The target was the large polyvalent protein-associated domain-containing protein from Ruminococcus.

Target sequence: MRDYVIYDMYTDDRMFRYEVYKHPNGMYEVCVQSREAEDFAVNEQYLYCDIPEEVTHFTDTLERAIEIGDCKLYCLIGEYLARCS

Starting minibinder sequence: GHILRAKDLIDMYFEPLMTVARNAAFDHVDKSKKAEVARFGVNVYLQYIFNKHPGVPEKDAQEFIDIVMKEVEKIINA

Backbone model:
């Protein structure tokens, strides 16, 4: 299904991330995920799951996939990003 | 529990699939790539849906796919 993560990005507080997967046809898939609020870390690694409201996004270049992922994270944490700037 | 039928899949996933199709089709790609990306993305998302719901009868799955792909082609050609 997904071959492997070729790029990822986390918010500073690690509450959100996106992953970019490369598919066999040179297509890219961007999945936005949130950390489970009540989950504990397993071996100091947090568990992430897809955000139900955020459908996965497909595009044909890595550069565009990263732009989409960055934009999605910015929208999810706009309140916190405004606070930090 | 419950075995999902074509109607259930439409109610749950049709609009998310149209969002996948629109996002892929209207991203900045050339026209032929636009169609290729949209069809690919929708097919991958359909696989995720069917992996999540392995009990869907083959006939219902095919009916749902046919309905979805008919609308995807409209989006590509809009």
């Amino acid at each position: 299904m997904r071959d492997y993560v070729i790029y990822d990005m986390y918010t500073d507080d690690r509450m959100f991330r996106y992953e970019v997967y490369k598919h066999p046809n040179g297509m890219y898939e961007v999945c936005v995920q949130s950390r489970e609020a009540e989950d504990f870390a397993v071996n100091e690694q947090y568990l992430y799951c897809d955000i139900p409201e955020e459908v996965t996004h497909f595009t044909d270049t890595l550069e565009r996939a990263i732009e989409i992922g960055d934009c999605k994270l910015y929208c999810l944490i706009g309140e916190y990003l405004a606070r930090c700037s | 529990g419950h075995i999902l039928r074509a109607k259930d899949l439409i109610d749950m996933y049709f609009e998310p699939l149209m969002t996948v199709a629109r996002n892929a089709a209207f991203d900045h790609v050339d026209k032929s790539k636009k169609a290729e990306v949209a069809r690919f993305g929708v097919n991958v998302y359909l696989q995720y849906i069917f992996n999540k719901h392995p009990g869907v009868p083959e006939k219902d799955a095919q009916e749902f796919i046919d309905i979805v792909m008919k609308e995807v082609e409209k989006i590509i050609n809009a």

All structures and effects on binding described here came from a predictive model, and none was measured in the laboratory.

The first change, A24→Y, was predicted to lower affinity sharply. A24, in the binder's first helix, had only grazed the target's F58, and with tyrosine there the model could not place the binder with confidence. A bulky ring probably did not fit where a methyl group had sufficed. The starting design remained the incumbent, the best design so far.

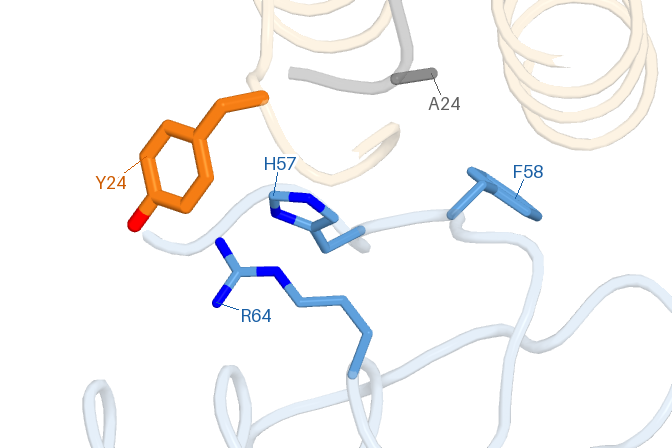
A24→Y laid onto the earlier design's pose near target H57, F58 and R64, with the old side chain gray, the new one orange and target residues blue. The close-ups each come from a single predicted structure, whose polar contacts are dashed; the description keeps to bonds found in a majority of the models.

Under E36→D/F40→V/Y45→E, modelled binding was far worse, and no reliable pose emerged. In the binder's second helix, E36 had rested on target M27, F40 on target H23, N25, M27 and F58, and Y45 on target T56. Each replacement was smaller, and both aromatic rings were gone. Lost packing was a plausible cause, although no single change could be blamed.

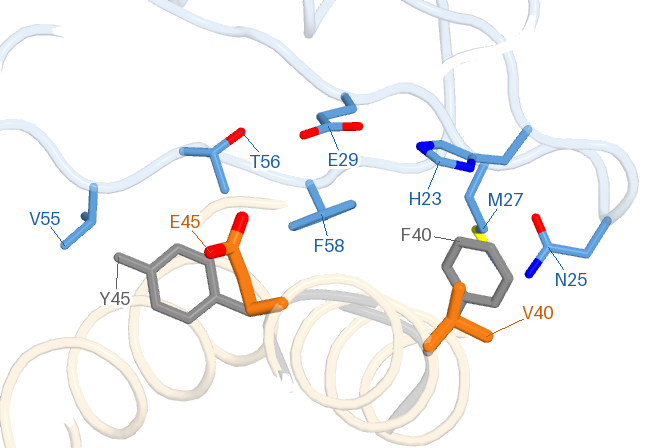
F40→V and Y45→E, with target H23, N25, M27, E29, V55, T56 and F58.

The K52→E mutant was predicted to bind more avidly than the incumbent. Neither lysine nor glutamate at this second-helix position touched the target consistently, so the contacts did not explain the gain from reversing the charge. E52 was carried forward.

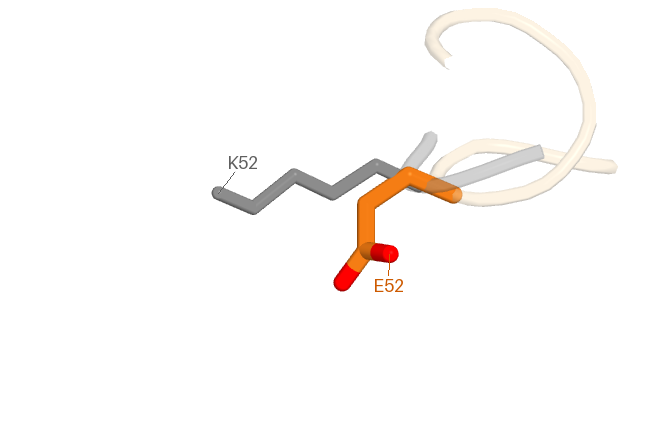
K52→E, with no target residue close enough to be drawn.

The Y48→E mutant was expected to bind far less tightly than the incumbent. Y48, in the second helix, had packed against target R2 and E29 and formed a hydrogen bond to the latter. Glutamate made a salt bridge with R2 but brought its negative charge close to E29. Repulsion and the missing ring apparently outweighed both that bridge and a new hydrogen bond from binder H28 to target D60.

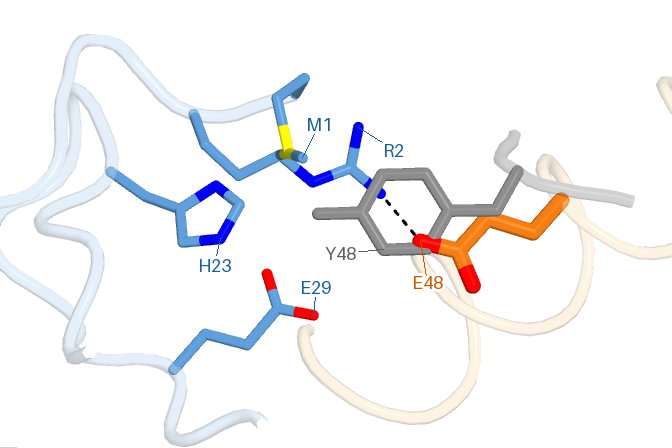
Y48→E, with target M1, R2, H23 and E29.

By the model's reckoning, P16→D/H28→A was a stronger binder than the incumbent. In the first helix, aspartate settled against target V55, which proline had only brushed. In the binder's loop, alanine made the same marginal contact with target T59 and D60 as histidine had, while binder N23 lost its packing on target H57. These small shifts did not establish which change helped, and both were kept.

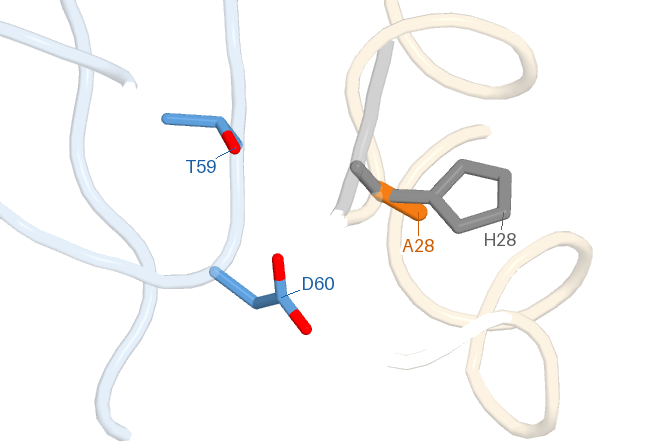
H28→A, with target T59 and D60.

The change M69→E left predicted affinity about where it was. This third-helix position had no lasting contact with the target as either a hydrophobic or a charged residue, and the incumbent kept its methionine.

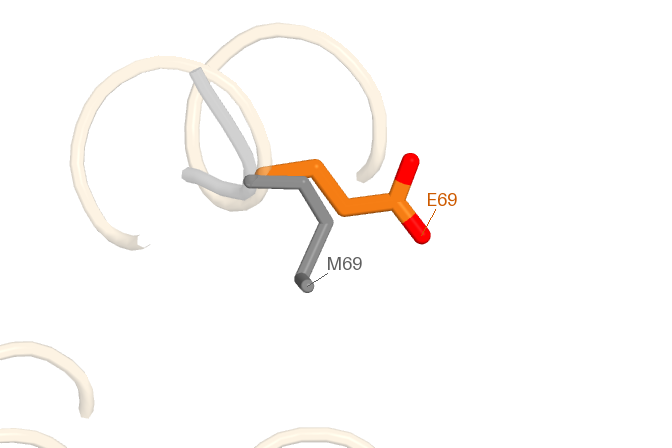
M69→E, which has no target residue near enough to show.

With I10→V, computed binding was essentially unaffected. The change shortened a first-helix side chain that did not engage the target before or afterwards, and it was not adopted.

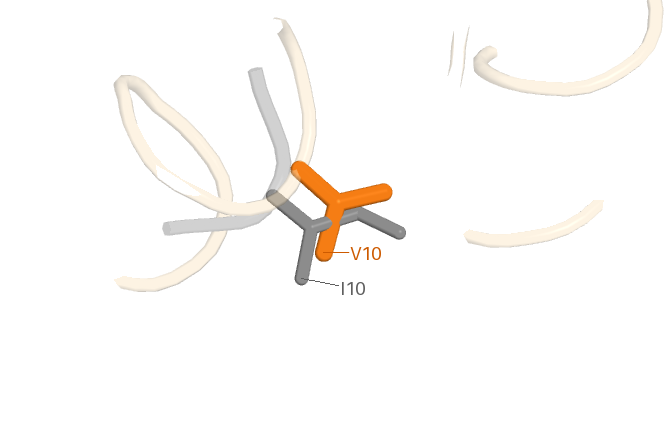
I10→V, with no target residue within drawing range.

The A6→K/L17→T/A38→V mutant was predicted to bind more avidly than the incumbent. Positions 6 and 17 lay in the first helix and 38 in the second, and none held a steady contact with the target in either design. Elsewhere, binder N23 regained its packing on target H57, while binder V37 lost contact with target F58. A subtle adjustment of the helices may have been responsible, but no individual change could be credited. All three entered the incumbent.

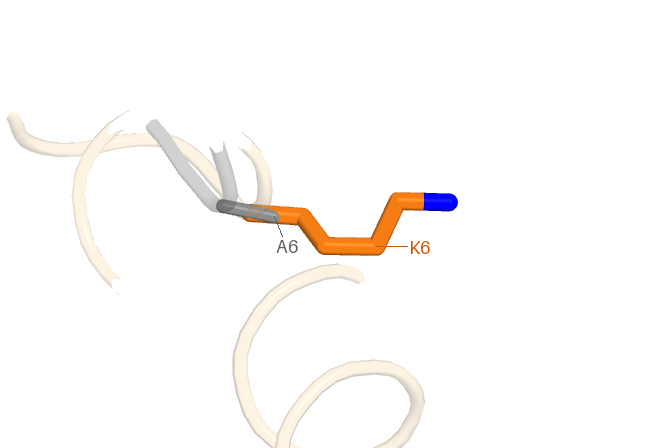
A6→K, with no target residue close enough to appear.

The E36→I mutant was expected to bind about as tightly as the incumbent. Glutamate had lain against target M27, presumably through the nonpolar part of its side chain, whereas the branched isoleucine hardly reached it. Binder Y45 recovered its contact with target T56. Added hydrophobicity at position 36 brought no evident benefit, and glutamate stayed.

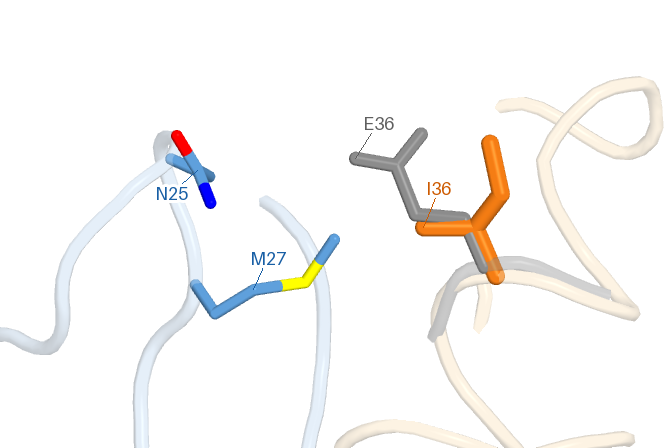
E36→I, with target N25 and M27.

The model judged K33→R to be about as good a binder as the incumbent. The loop lysine had made only glancing contact with target D60, and arginine instead donated a hydrogen bond to the backbone of target N25. A bond from a flexible side chain may gain little over one to water, and the change was not retained.

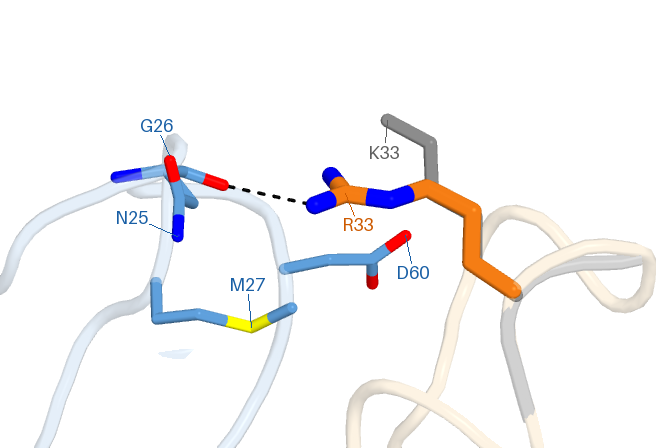
K33→R, with target N25, G26, M27 and D60.

Together, A24→M/E36→L lowered predicted affinity sharply and left the binder without a dependable pose. A24 had lightly touched target F58, and E36 had packed on target M27. Because position 36 had accepted isoleucine while position 24 had not accepted tyrosine, crowding by methionine was the likelier cause, though the changes were not tested separately.

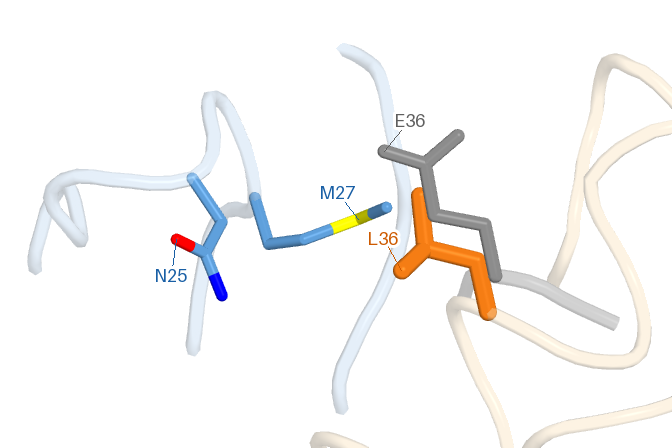
E36→L, with target N25 and M27.

Under N23→I, modelled binding was far worse. Isoleucine at this first-helix position still packed on target H57, as asparagine had. Binder D27 even gained a hydrogen bond to that histidine, and binder V37 returned to target F58. The contacts therefore did not account for the loss, although a small polar amide may suit the histidine's surroundings better than a branched hydrocarbon.

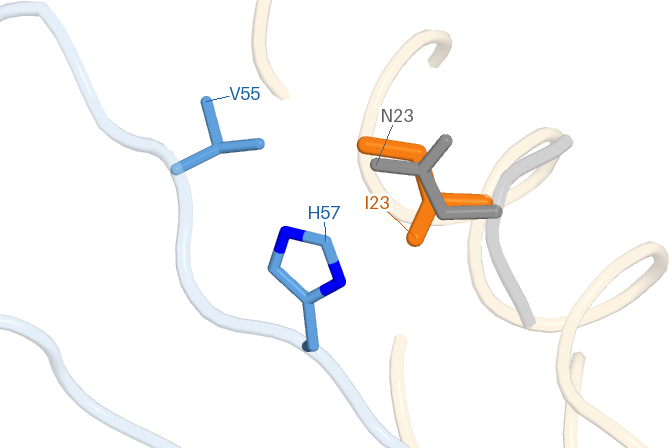
N23→I, with target V55 and H57.

The T19→M mutant was predicted to bind about as well as the incumbent. Both side chains packed from the first helix onto target V55, suggesting that the short threonine already supplied what this contact needed. T19 remained.

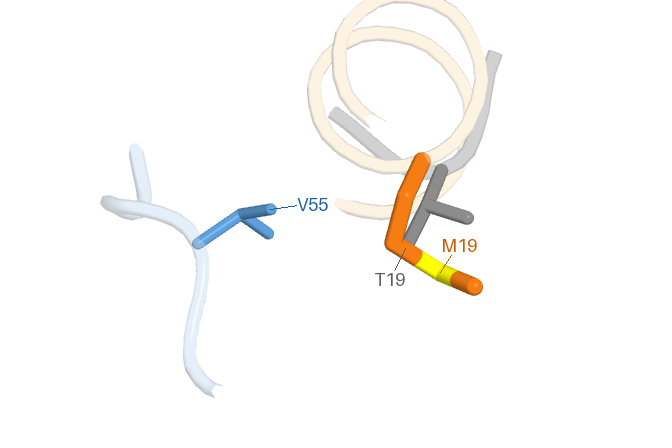
T19→M, with target V55.

The V29→I mutant was expected to match the incumbent in binding strength. Either residue in the binder's loop packed against target T61 and R64 and hydrogen-bonded through its backbone to target D60. The extra carbon preserved this arrangement without adding to it, and valine was kept.

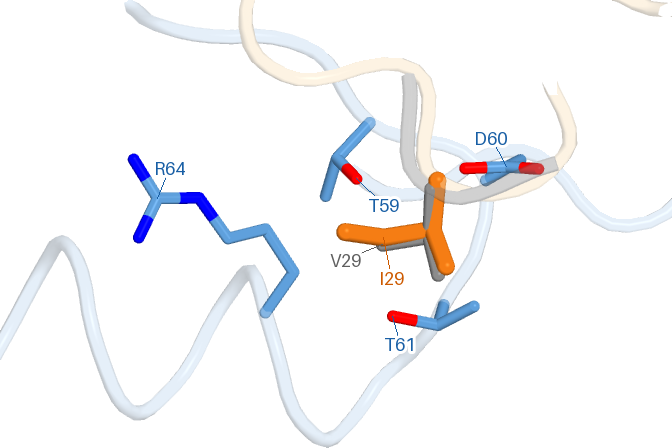
V29→I, with target T59, D60, T61 and R64.

By the model's estimate, F26→L/V37→L/F40→Y bound about as strongly as the incumbent. In the first helix, leucine gave up the faint contact of F26 with target R64. In the second, L37 kept target M27 and T59 but exchanged D60 for F58. Y40 hydrogen-bonded to target H23 and packed on H23 and N25, no longer lying against M27 and F58.

Binder V44 also reached target M1, and binder D30 was no longer close to the like charge of target D60. Gains and losses may have cancelled, with leucine covering hydrophobic surface that the ring had left. The incumbent was unchanged.

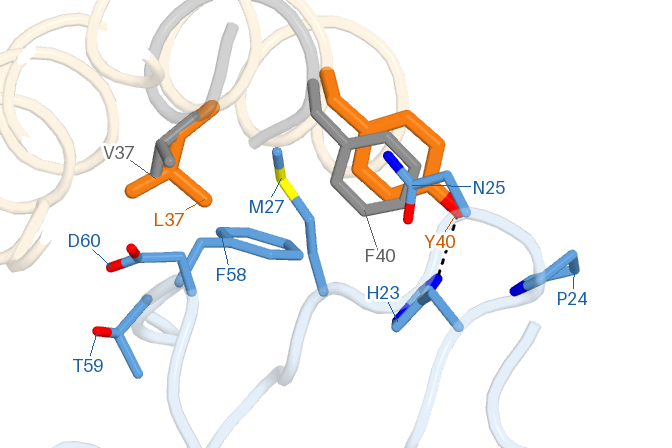
F40→Y and V37→L, with target H23, P24, N25, M27, F58, T59 and D60.

The paired reversion K6→A/D16→P had little effect on predicted affinity. Position 6 stayed clear of the target, and proline again merely skimmed target V55, where aspartate had packed. Unless the reversions offset each other, the earlier gains probably owed more to H28→A and to L17→T or A38→V. K6 and D16 nevertheless stayed in the incumbent.

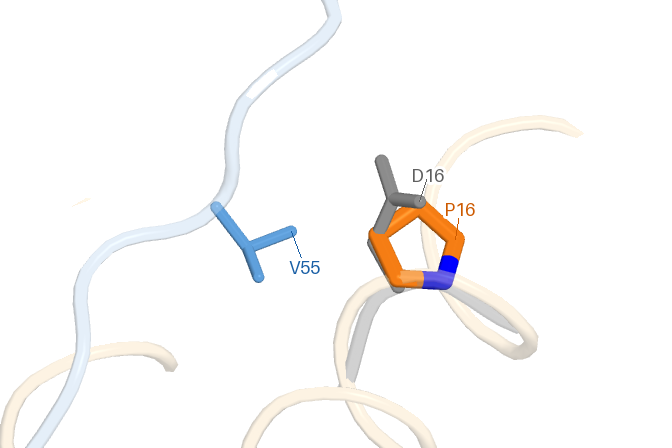
D16→P, with target V55.

With A24→E, computed binding was far worse, and the model could not settle on a pose. Glutamate put a longer, charged side chain where alanine had just met target F58. Aromatic, aliphatic and acidic replacements had now all accompanied the same collapse, the methionine alongside a second change. Lack of room was the simplest common explanation.

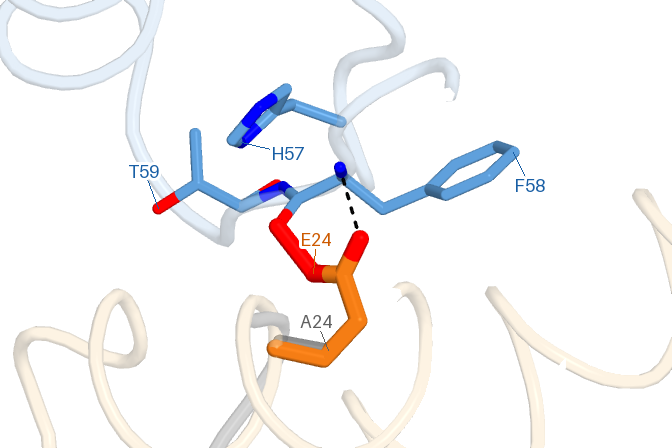
A24→E, with target H57, F58 and T59.

The D27→W mutant was predicted to bind less avidly than the incumbent. D27, in the first helix, had formed a salt bridge with target R64, packed on R64 and I68, and made a backbone hydrogen bond to target T59. Tryptophan kept the packing and the backbone bond, reached target E67 and added a backbone bond to R64, but could not form the salt bridge.

Binder N23 also gained a hydrogen bond to target H57, and binder V29 and F40 gained packing on target D60 and N25, respectively. The decline despite this broader contact suggested that the charge pair mattered more.

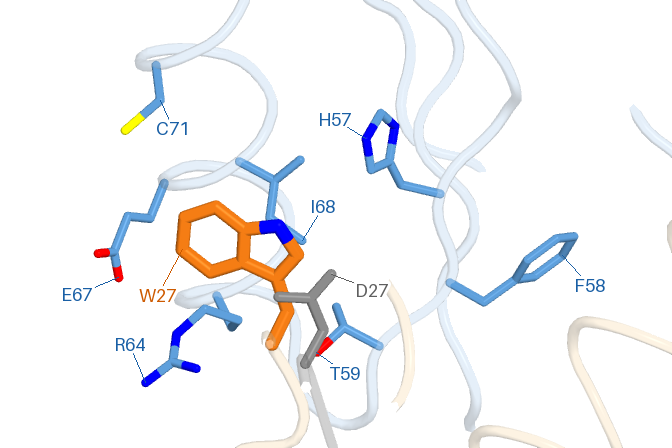
D27→W, with target H57, F58, T59, R64, E67, I68 and C71.

The V20→I/N23→Y/V44→A mutant was expected to bind less tightly than the incumbent. In the first helix, I20 kept the contacts of valine with target V55 and F58, and Y23 touched target V55 as well as H57. In the second, A44 retained target F58 but lost H23. Binder V37 regained target F58, but binder Y48 lost its packing on target R2 and E29 and its hydrogen bond to E29. That disengagement may have driven the decline, although it could not be traced to one change.

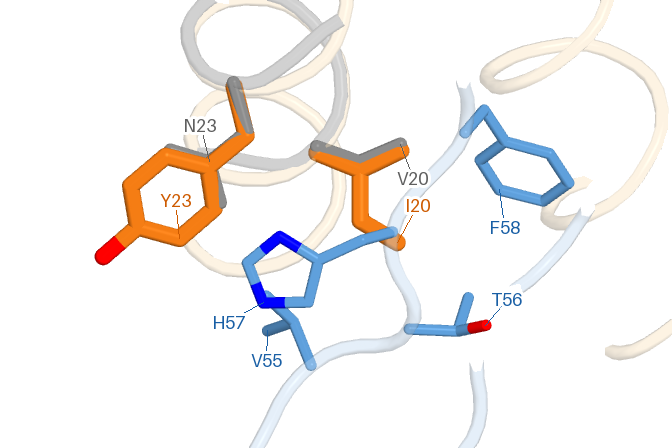
V20→I and N23→Y, with target V55, T56, H57 and F58.

The best design overall thus carried A6→K/P16→D/L17→T/H28→A/A38→V/K52→E. It was predicted to bind far better than the starting design, with a confidently modelled interface.

Final sequence: GHILRKKDLIDMYFEDTMTVARNAAFDAVDKSKKAEVVRFGVNVYLQYIFNEHPGVPEKDAQEFIDIVMKEVEKIINA

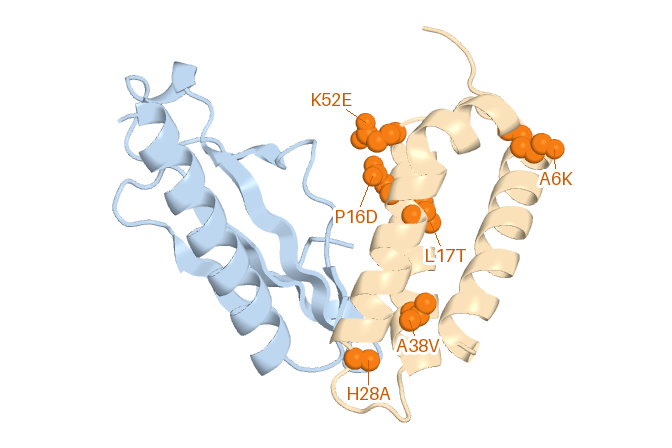
The whole final complex, with the target pale blue, the binder pale orange and side chains that differ from the start as orange spheres.

The predictions favored a binder that covered the target's surface around M27, V55 and F58 with closely fitting, largely hydrophobic side chains. Binder V20, V37, F40 and V44 supplied this packing, supported by T19 and E36. Position 40 appeared to suit an aromatic ring, though it was varied only alongside other changes, and position 24 favored a residue as small as alanine.

Around this patch, the model preferred specific polar partners: tyrosine at binder position 48 for target R2 and E29, aspartate at 27 for target R64, and asparagine at 23 beside target H57. In the loop, the backbones of binder V29 and D30 bonded to target D60, and either valine or isoleucine served at position 29.

The predictions argued against enlarging position 24, placing bulky hydrophobic residues at 23, bringing an acid next to target E29, or trading the salt bridge to target R64 for a larger contact surface. Extra contacts alone did not signal improvement. The predicted gains came from mutants that preserved the central side chains and changed positions at the margin of the interface or outside it.